Scientist: The target is an alphaproteobacterial protein containing an extracellular endo-alpha-(1->5)-L-arabinanase C-terminal domain. Its site is formed mostly by loops and strands.

The target sequence, possibly a single domain, is: MGRLSHHVARLAILPLAALLAAATPAEERAAALSGTWTVDLRVDLADEPYSQPMVLSIAADGAITGSFYNSEILAGRAGSAQGRTCVAFRTTDGQGLYHTSACLVDGKMVGQTWAEGRNFVLPWTATRG

The starting minibinder, 63 residues long, is: MTEEEIEEMIEMAQKYGFPISIYYILKQVLKAMRRRKHHHHHHHEEEKILRELKEEMEEYLNQ

Predicted complex (target, then binder):
Amino acid sequence: MGRLSHHVARLAILPLAALLAAATPAEERAAALSGTWTVDLRVDLADEPYSQPMVLSIAADGAITGSFYNSEILAGRAGSAQGRTCVAFRTTDGQGLYHTSACLVDGKMVGQTWAEGRNFVLPWTATRG
Amino acid sequence: MTEEEIEEMIEMAQKYGFPISIYYILKQVLKAMRRRKHHHHHHHEEEKILRELKEEMEEYLNQ
Repeated sequence: MGRLSHHVARLAILPLAALLAAATPAEERAAALSGTWTVDLRVDLADEPYSQPMVLSIAADGAITGSFYNSEILAGRAGSAQGRTCVAFRTTDGQGLYHTSACLVDGKMVGQTWAEGRNFVLPWTATRG
Repeated sequence: MTEEEIEEMIEMAQKYGFPISIYYILKQVLKAMRRRKHHHHHHHEEEKILRELKEEMEEYLNQ
């Protein structure tokens, strides 16, 4: 009976170490943002469905790699402040720059893309998958 | 250019994954044309934009 209590005491250390290893804010941010998002690009919600994938890989230092609209993400950064967790990045179609920013809101990404070369901003939402 | 031709261009942009700016502008021009249908006025700037977008789409198809 006393030998079992010593094993229980030593096992208690492992749960705390595991929680510390898994609970850093940077790792939580990367997990919340990384993955594939389906971006709804309809100009009018009454239009026929039109969406494109946004694939994000967030590093612990906040750097983003991946793609949006089948274009490589450039200069991508993730950040958190004021209770919001957001991303921003650039893409290009070879003719001009697109600037995207978005934040997590209730499990969705809510954002917009500014097409610099064509002088417009398209707000959008995205869902996981 | 007719509304039908613009609808075909939109479908091509979706099918072949043309840049979102092409899709967006085509949708906006079509929307404006539909709103003005009761007044029968063509906007010369829109016709120029449509011709330029059509040429750009043709270039993408030839890549």

Colleague: All the structures and binding changes here are computed, not measured. Mutations are always in the binder, and each mutant is compared with the reference, the best design so far. Initially that is the starting design, which has no reliable placement on the target.

Scientist: Do Gln28Trp and Leu53Gln make this binder stickier?

Colleague: No, less sticky, by prediction. Helix 2 gains a bulky ring and helix 3 trades a hydrophobic side chain for a polar one. Neither design docks convincingly, so contacts offer no explanation.

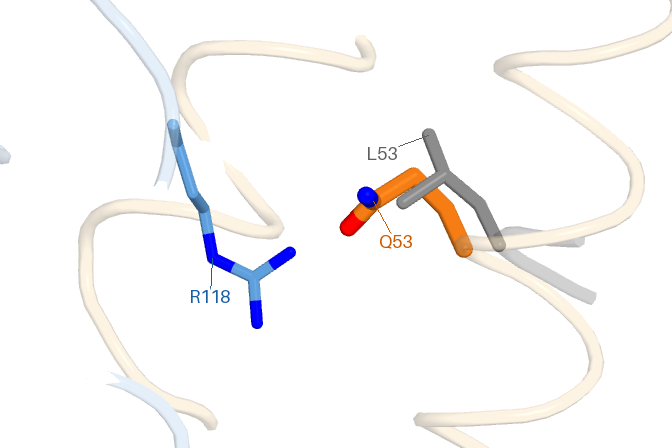
Leu53Gln with target Arg118, showing the old side chain in gray, the new in orange and the target in blue. Only one of the repeated predictions is pictured each time, with dashes for its possible hydrogen bonds; the text counts only contacts that most of the models share.

Scientist: Which binds more tightly, the reference or a mutant with Ala13Phe and Ser21Ile?

Colleague: The reference is predicted to. Both mutations add hydrophobic bulk, in helices 1 and 2 respectively, yet the binder's placement stays uncertain.

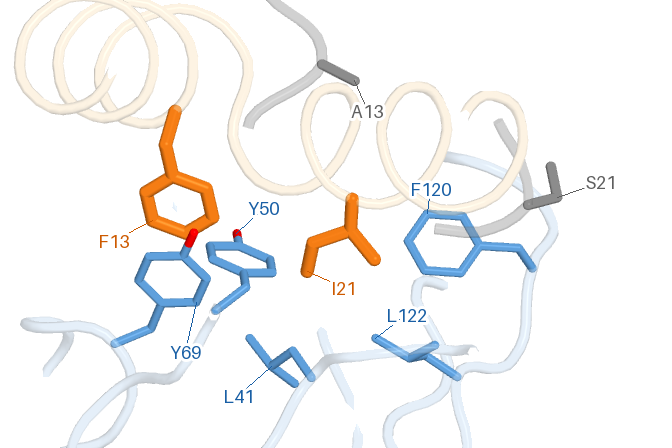
Ser21Ile and Ala13Phe with target Leu41, Tyr50, Tyr69, Phe120 and Leu122, the old binder overlaid on the new pose.

Scientist: Is Ala13Phe alone enhancing, neutral or detrimental for affinity?

Colleague: Detrimental, as modelled. A large ring may fit poorly where helix 1 has only a methyl group, though there is no dependable interface to check that against.

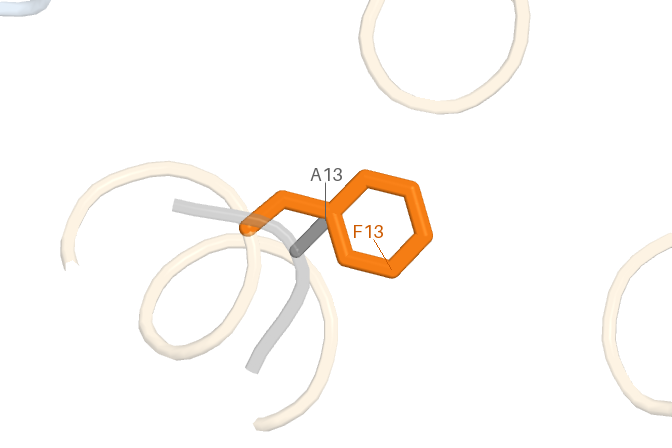
Ala13Phe, with no target residue close enough to draw.

Scientist: Suppose Ile20Val, Lys27Glu and Gln28Lys are introduced. What happens to binding?

Colleague: It is expected to weaken. Trimming a hydrophobic side chain and rearranging charges along helix 2 leaves the binder without a settled position.

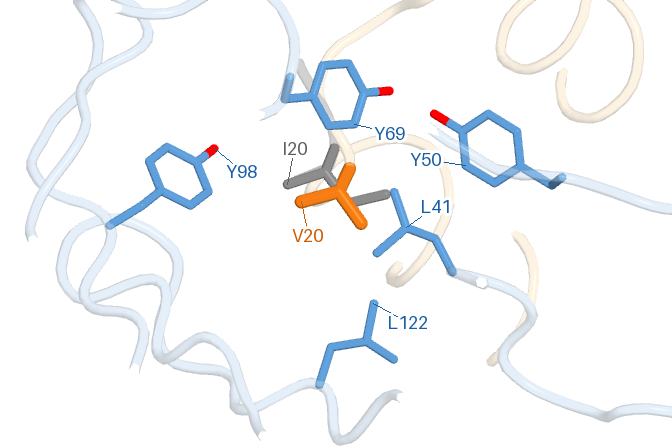
Ile20Val with target Leu41, Tyr50, Tyr69, Tyr98 and Leu122.

Scientist: Do Tyr23Phe and Tyr24Leu make it stickier?

Colleague: No, it is computed to be less sticky. These helix 2 neighbors both lose their hydroxyls, and position 24 its ring too. With docking unresolved, I can't tie either loss to a contact.

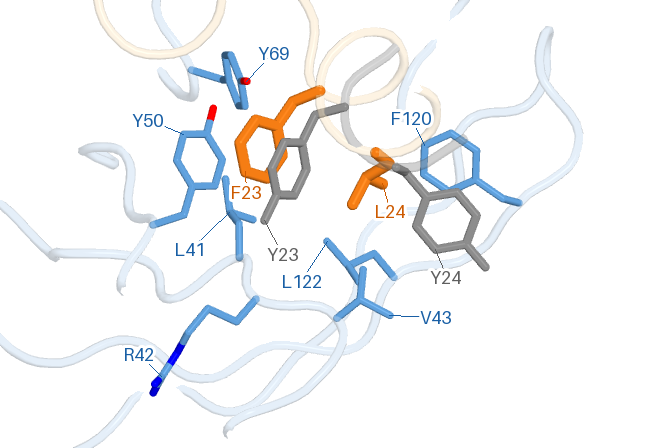
Tyr23Phe and Tyr24Leu with target residues including Leu41, Val43, Tyr50 and Phe120.

Scientist: Compare a mutant carrying Tyr24Ser, Ile25Gln and Tyr60Asp with the reference. Which binds more tightly?

Colleague: The reference, by prediction. Large, mostly hydrophobic side chains in helices 2 and 3 become polar, which might cost packing within the binder, but no clear binding mode emerges.

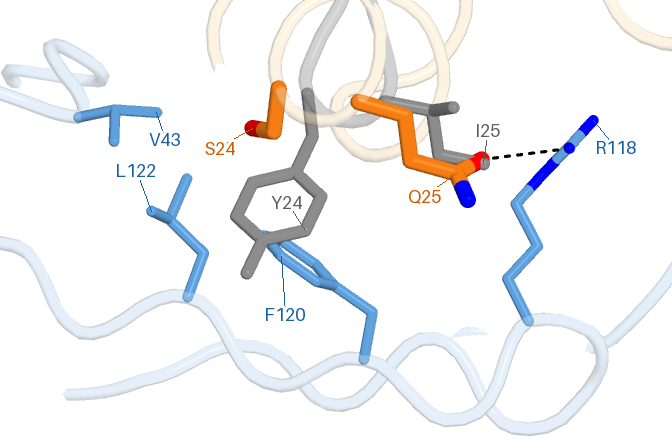
Tyr24Ser and Ile25Gln with target Val43, Arg118, Phe120 and Leu122.

Scientist: How would you classify Gln14Tyr with Tyr24Ser?

Colleague: Detrimental to predicted affinity. Helix 1 gains a ring, helix 2 loses one, and placement remains doubtful. Every mutant replacing binder Tyr24 so far fares worse, though always with other mutations present.

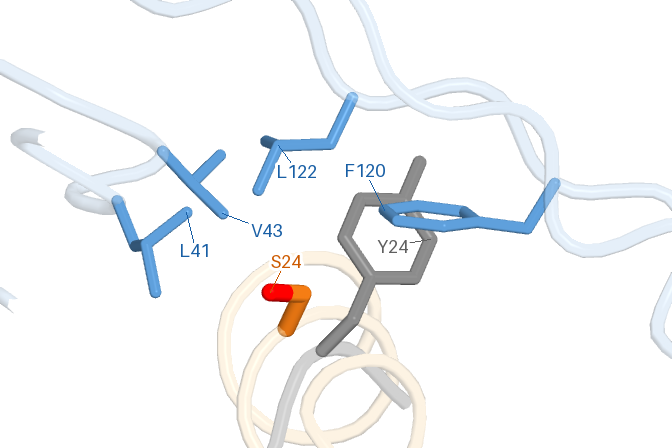
Tyr24Ser with target Leu41, Val43, Phe120 and Leu122.

Scientist: What would happen with Gln14Leu and Tyr23Leu?

Colleague: Modelled binding weakens. Leucine's side chain cannot hydrogen-bond as glutamine's and tyrosine's can, but without a trustworthy complex the cause stays open.

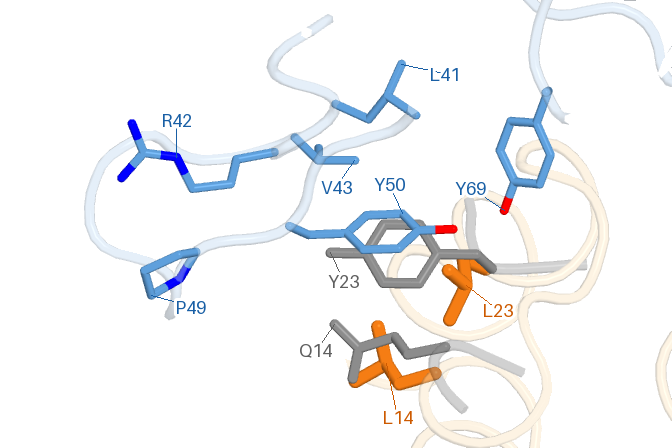
Gln14Leu and Tyr23Leu with target residues including Leu41, Val43, Pro49 and Tyr50.

Scientist: Is the binder stickier with Gly17Ile, Ser21Glu and Tyr24Glu?

Colleague: No, less sticky in the prediction. The loop after helix 1 loses a flexible glycine and helix 2 gains negative charge. Again no definite interface forms, and the starting design remains the reference.

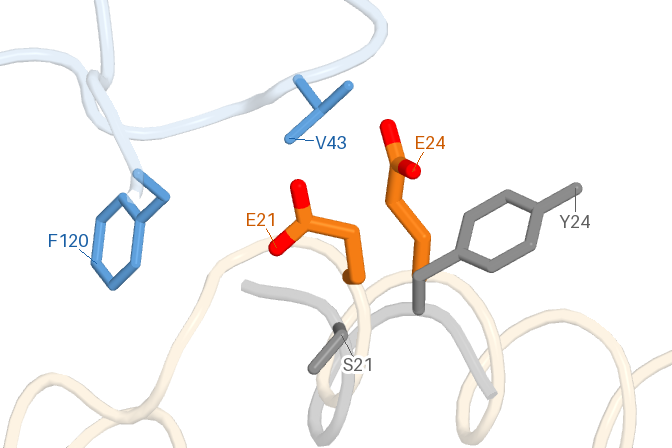
Ser21Glu and Tyr24Glu with target Val43 and Phe120, the old binder overlaid on the new pose.

Scientist: Which holds on more tightly, the reference or the mutant with Ala13Ile and Phe18His?

Colleague: The reference, as computed. Isoleucine favors helices less than alanine does, and histidine makes the loop more polar. Either could matter, but neither design has contacts firm enough to interpret.

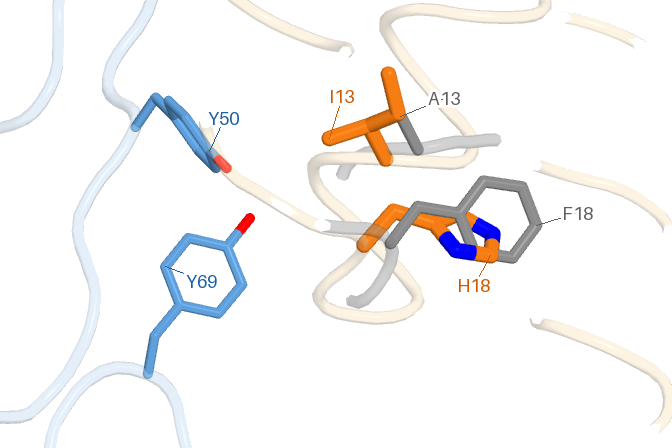
Ala13Ile and Phe18His with target Tyr50 and Tyr69.

Scientist: Classify Gln14Lys with Gly17Ala: enhancing, neutral or detrimental?

Colleague: Enhancing, by prediction, and the binder now takes a well-defined position. Its Lys14, in helix 1, hydrogen-bonds to the backbone of target Pro49 and rests against target Tyr50. Lysine plausibly suits this spot, with an amine for a backbone carbonyl and a hydrocarbon stem for a ring.

Binder Ala17 only grazes target Tyr50, Gln52, Tyr69 and Asn70, though it may stiffen its own loop. The credit can't be divided, and both mutations enter the new reference.

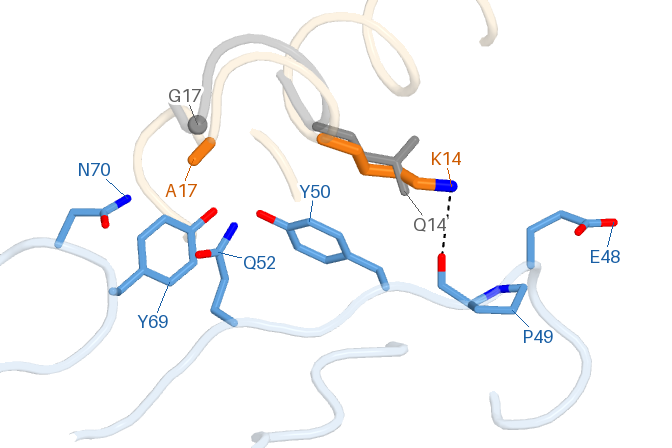
Gln14Lys and Gly17Ala with target Glu48, Pro49, Tyr50, Gln52, Tyr69 and Asn70.

Scientist: Suppose Phe18Tyr and Pro19Ile are added. What happens?

Colleague: Predicted binding weakens sharply. In the reference, the backbone of binder Phe18 hydrogen-bonds to target Tyr69, and binder Pro19 lies against target Asp93. The mutant no longer docks reliably. Proline's rigidity may shape the loop for that bond, or the added hydroxyl may fit badly. Neither mutation is kept.

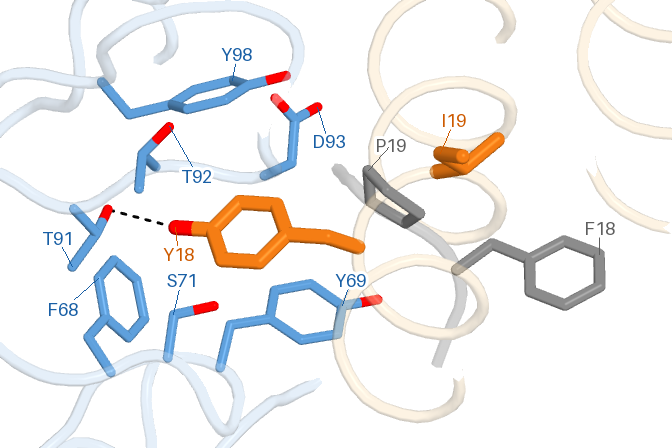
Phe18Tyr and Pro19Ile with target residues including Tyr69, Asp93 and Tyr98.

Scientist: Do Ile20Leu and Val29Thr make the binder stickier?

Colleague: Yes, stickier, as modelled. In helix 2, Ile20 nestles among target Leu41, Tyr69, Tyr98 and Leu122. Leu20 keeps those partners and also reaches target Thr113 and Phe120. Leucine branches farther from the backbone, which may fit this largely hydrophobic patch better.

Binder position 29 makes no lasting target contact with either side chain, but an indirect contribution is possible. Both mutations carry forward.

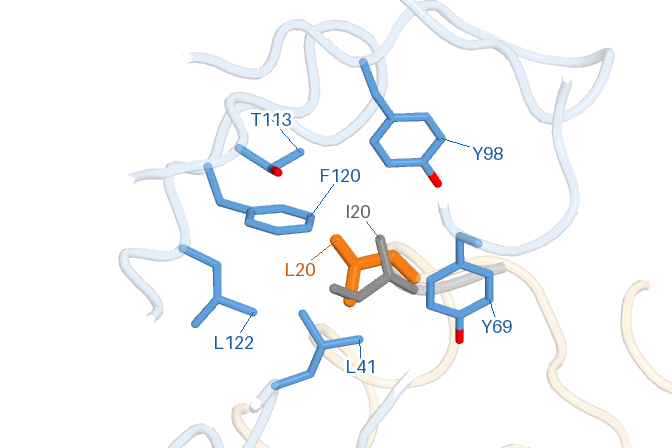
Ile20Leu with target Leu41, Tyr69, Tyr98, Thr113, Phe120 and Leu122.

Scientist: Compare that reference with a mutant adding Glu5Asp, Ser21Ala and Lys27Val. Which binds more tightly?

Colleague: The mutant is predicted to, and it becomes the reference. Binder Ala21 loses serine's side-chain hydrogen bond to target Tyr98, but keeps the backbone one and still sits against target Tyr98, Arg118 and Phe120. Binder Val27 gives up lysine's salt bridge to target Asp47 while staying on target Val43. Position 5, in helix 1, has no persistent partner either way.

Elsewhere, binder Tyr23 gains a hydrogen bond to the backbone of target Leu41 and leaves target Val43, which binder Lys31 now touches. Binder Lys14 regains its bond to target Pro49, absent in the preceding reference, and binder Leu20 loses target Leu122. Small nonpolar side chains may let helix 2 settle better, but no mutation is isolated.

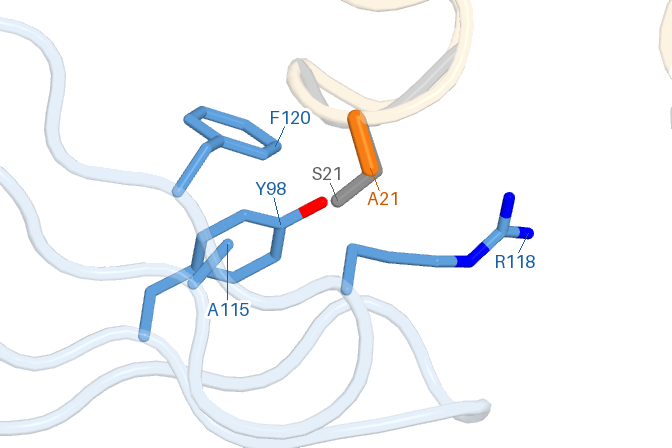
Ser21Ala with target Tyr98, Ala115, Arg118 and Phe120.

Scientist: Is Glu11Lys enhancing, neutral or detrimental?

Colleague: Neutral for computed affinity. Neither side chain at this helix 1 position engages the target consistently, probably explaining why reversing the charge matters so little. The reference keeps Glu11.

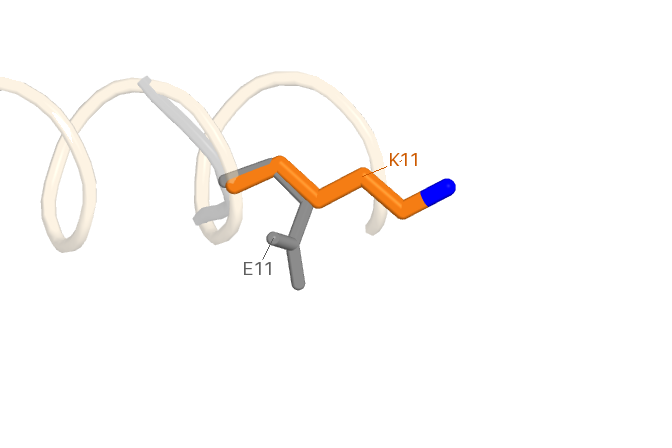
Glu11Lys, with no target residue near enough to show.

Scientist: What would Lys14Met with Val27Phe do to binding?

Colleague: It is expected to weaken greatly, and the binder's placement becomes uncertain. Methionine lacks the amine to bond with the backbone of target Pro49, while phenylalanine may be too large where valine meets target Val43. Either could be responsible, and both are dropped.

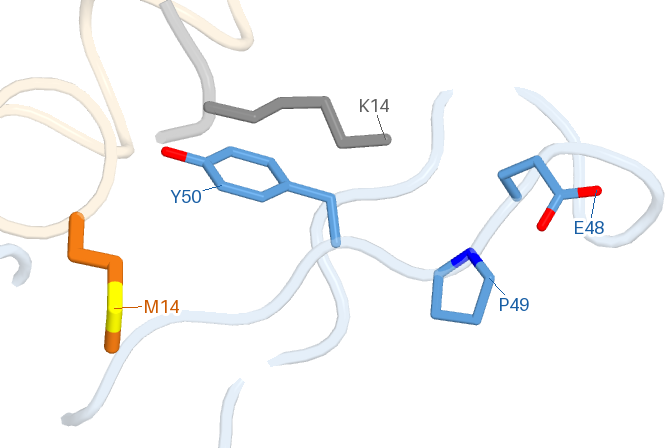
Lys14Met with target Glu48, Pro49 and Tyr50, the mutant overlaid on the earlier pose.

Scientist: Does Lys14Tyr alone make it stickier?

Colleague: No, far less sticky, by prediction. This single mutation is enough to unsettle the docking, so Lys14 stays. Tyrosine's rigid ring probably cannot copy the way lysine lies along target Tyr50 while reaching the backbone of target Pro49. That fits the methionine mutant too, and the original glutamine may be too short.

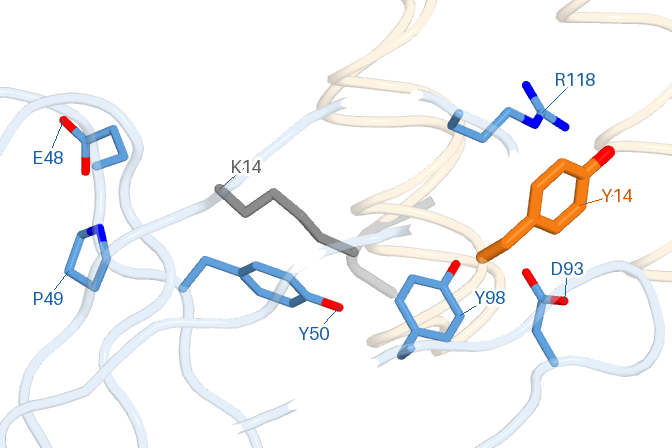
Lys14Tyr with target residues including Glu48, Pro49 and Tyr50, the mutant overlaid on the earlier pose.

Scientist: Which binds more tightly, the reference or the mutant with Tyr23Phe and Glu56Val?

Colleague: The reference, by a wide predicted margin. Its Tyr23 leans on target Leu41 and Tyr50 and hydrogen-bonds to that leucine's backbone, while its Glu56, in helix 3, forms a salt bridge with target Arg118. The mutant lacks both the hydroxyl and the charge, and finds no convincing position. Either loss, or both, could explain that.

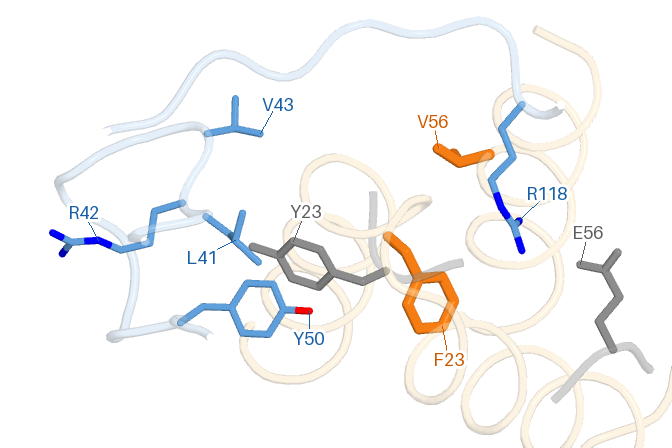
Tyr23Phe and Glu56Val with target Leu41, Arg42, Val43, Tyr50 and Arg118.

Scientist: How would you classify His38Gly?

Colleague: Enhancing for modelled affinity, so it is kept. Position 38 lies in the loop between helices 2 and 3, and neither residue holds a target contact, so direct interactions don't explain the gain. Glycine might let the loop turn more easily.

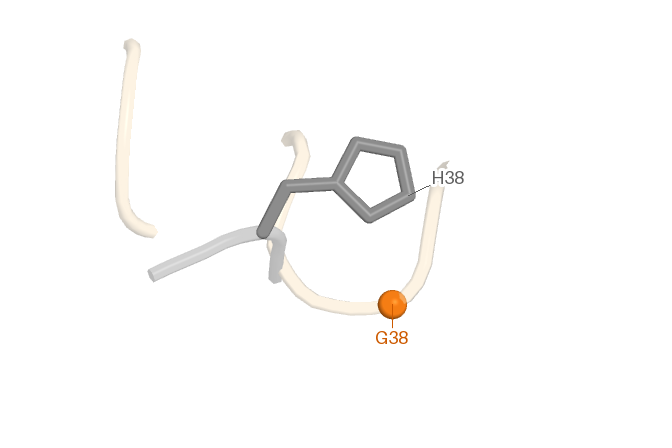
His38Gly, the old binder overlaid on the new pose, with no target residue close enough to draw.

Scientist: Which design is best overall?

Colleague: That one, combining Glu5Asp, Gln14Lys, Gly17Ala, Ile20Leu, Ser21Ala, Lys27Val, Val29Thr and His38Gly. It is predicted to bind far better than the start, with a confidently modelled interface.

Its sequence is: MTEEDIEEMIEMAKKYAFPLAIYYILVQTLKAMRRRKGHHHHHHEEEKILRELKEEMEEYLNQ

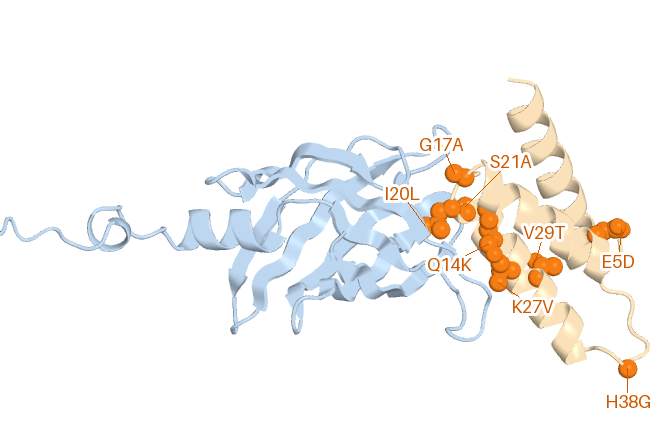
The final complex, with the target pale blue, the binder pale orange and side chains that differ from the start as orange spheres.

Scientist: So what does this target want from a binder?

Colleague: The predictions favor a largely hydrophobic face on helix 2. Binder Leu20 fits among target Leu41, Tyr69, Tyr98 and Thr113, and the small Ala21 against target Tyr98, Arg118 and Phe120. Binder Tyr24 covers target Val43, Phe120 and Leu122, while binder Ile25 meets target Arg118 and a compact Val27 meets target Val43.

Around that face, they favor hydrogen-bond donors that reach the target's backbone, binder Lys14 and Tyr23, and complementary charges: binder Lys31 for target Asp44 and Asp47, and binder Glu56 for target Arg118. The binder's Phe18 and Pro19 hold a loop against target Tyr69 and Asp93, and glycine is preferred to histidine at 38, away from the interface.

They argue most directly against tyrosine at binder position 14 and, in the starting design, phenylalanine at 13. Combined mutations also caution against altering Phe18 and Pro19, replacing Tyr23, Tyr24 or Glu56, or putting a large ring at 27, although those effects are not separated.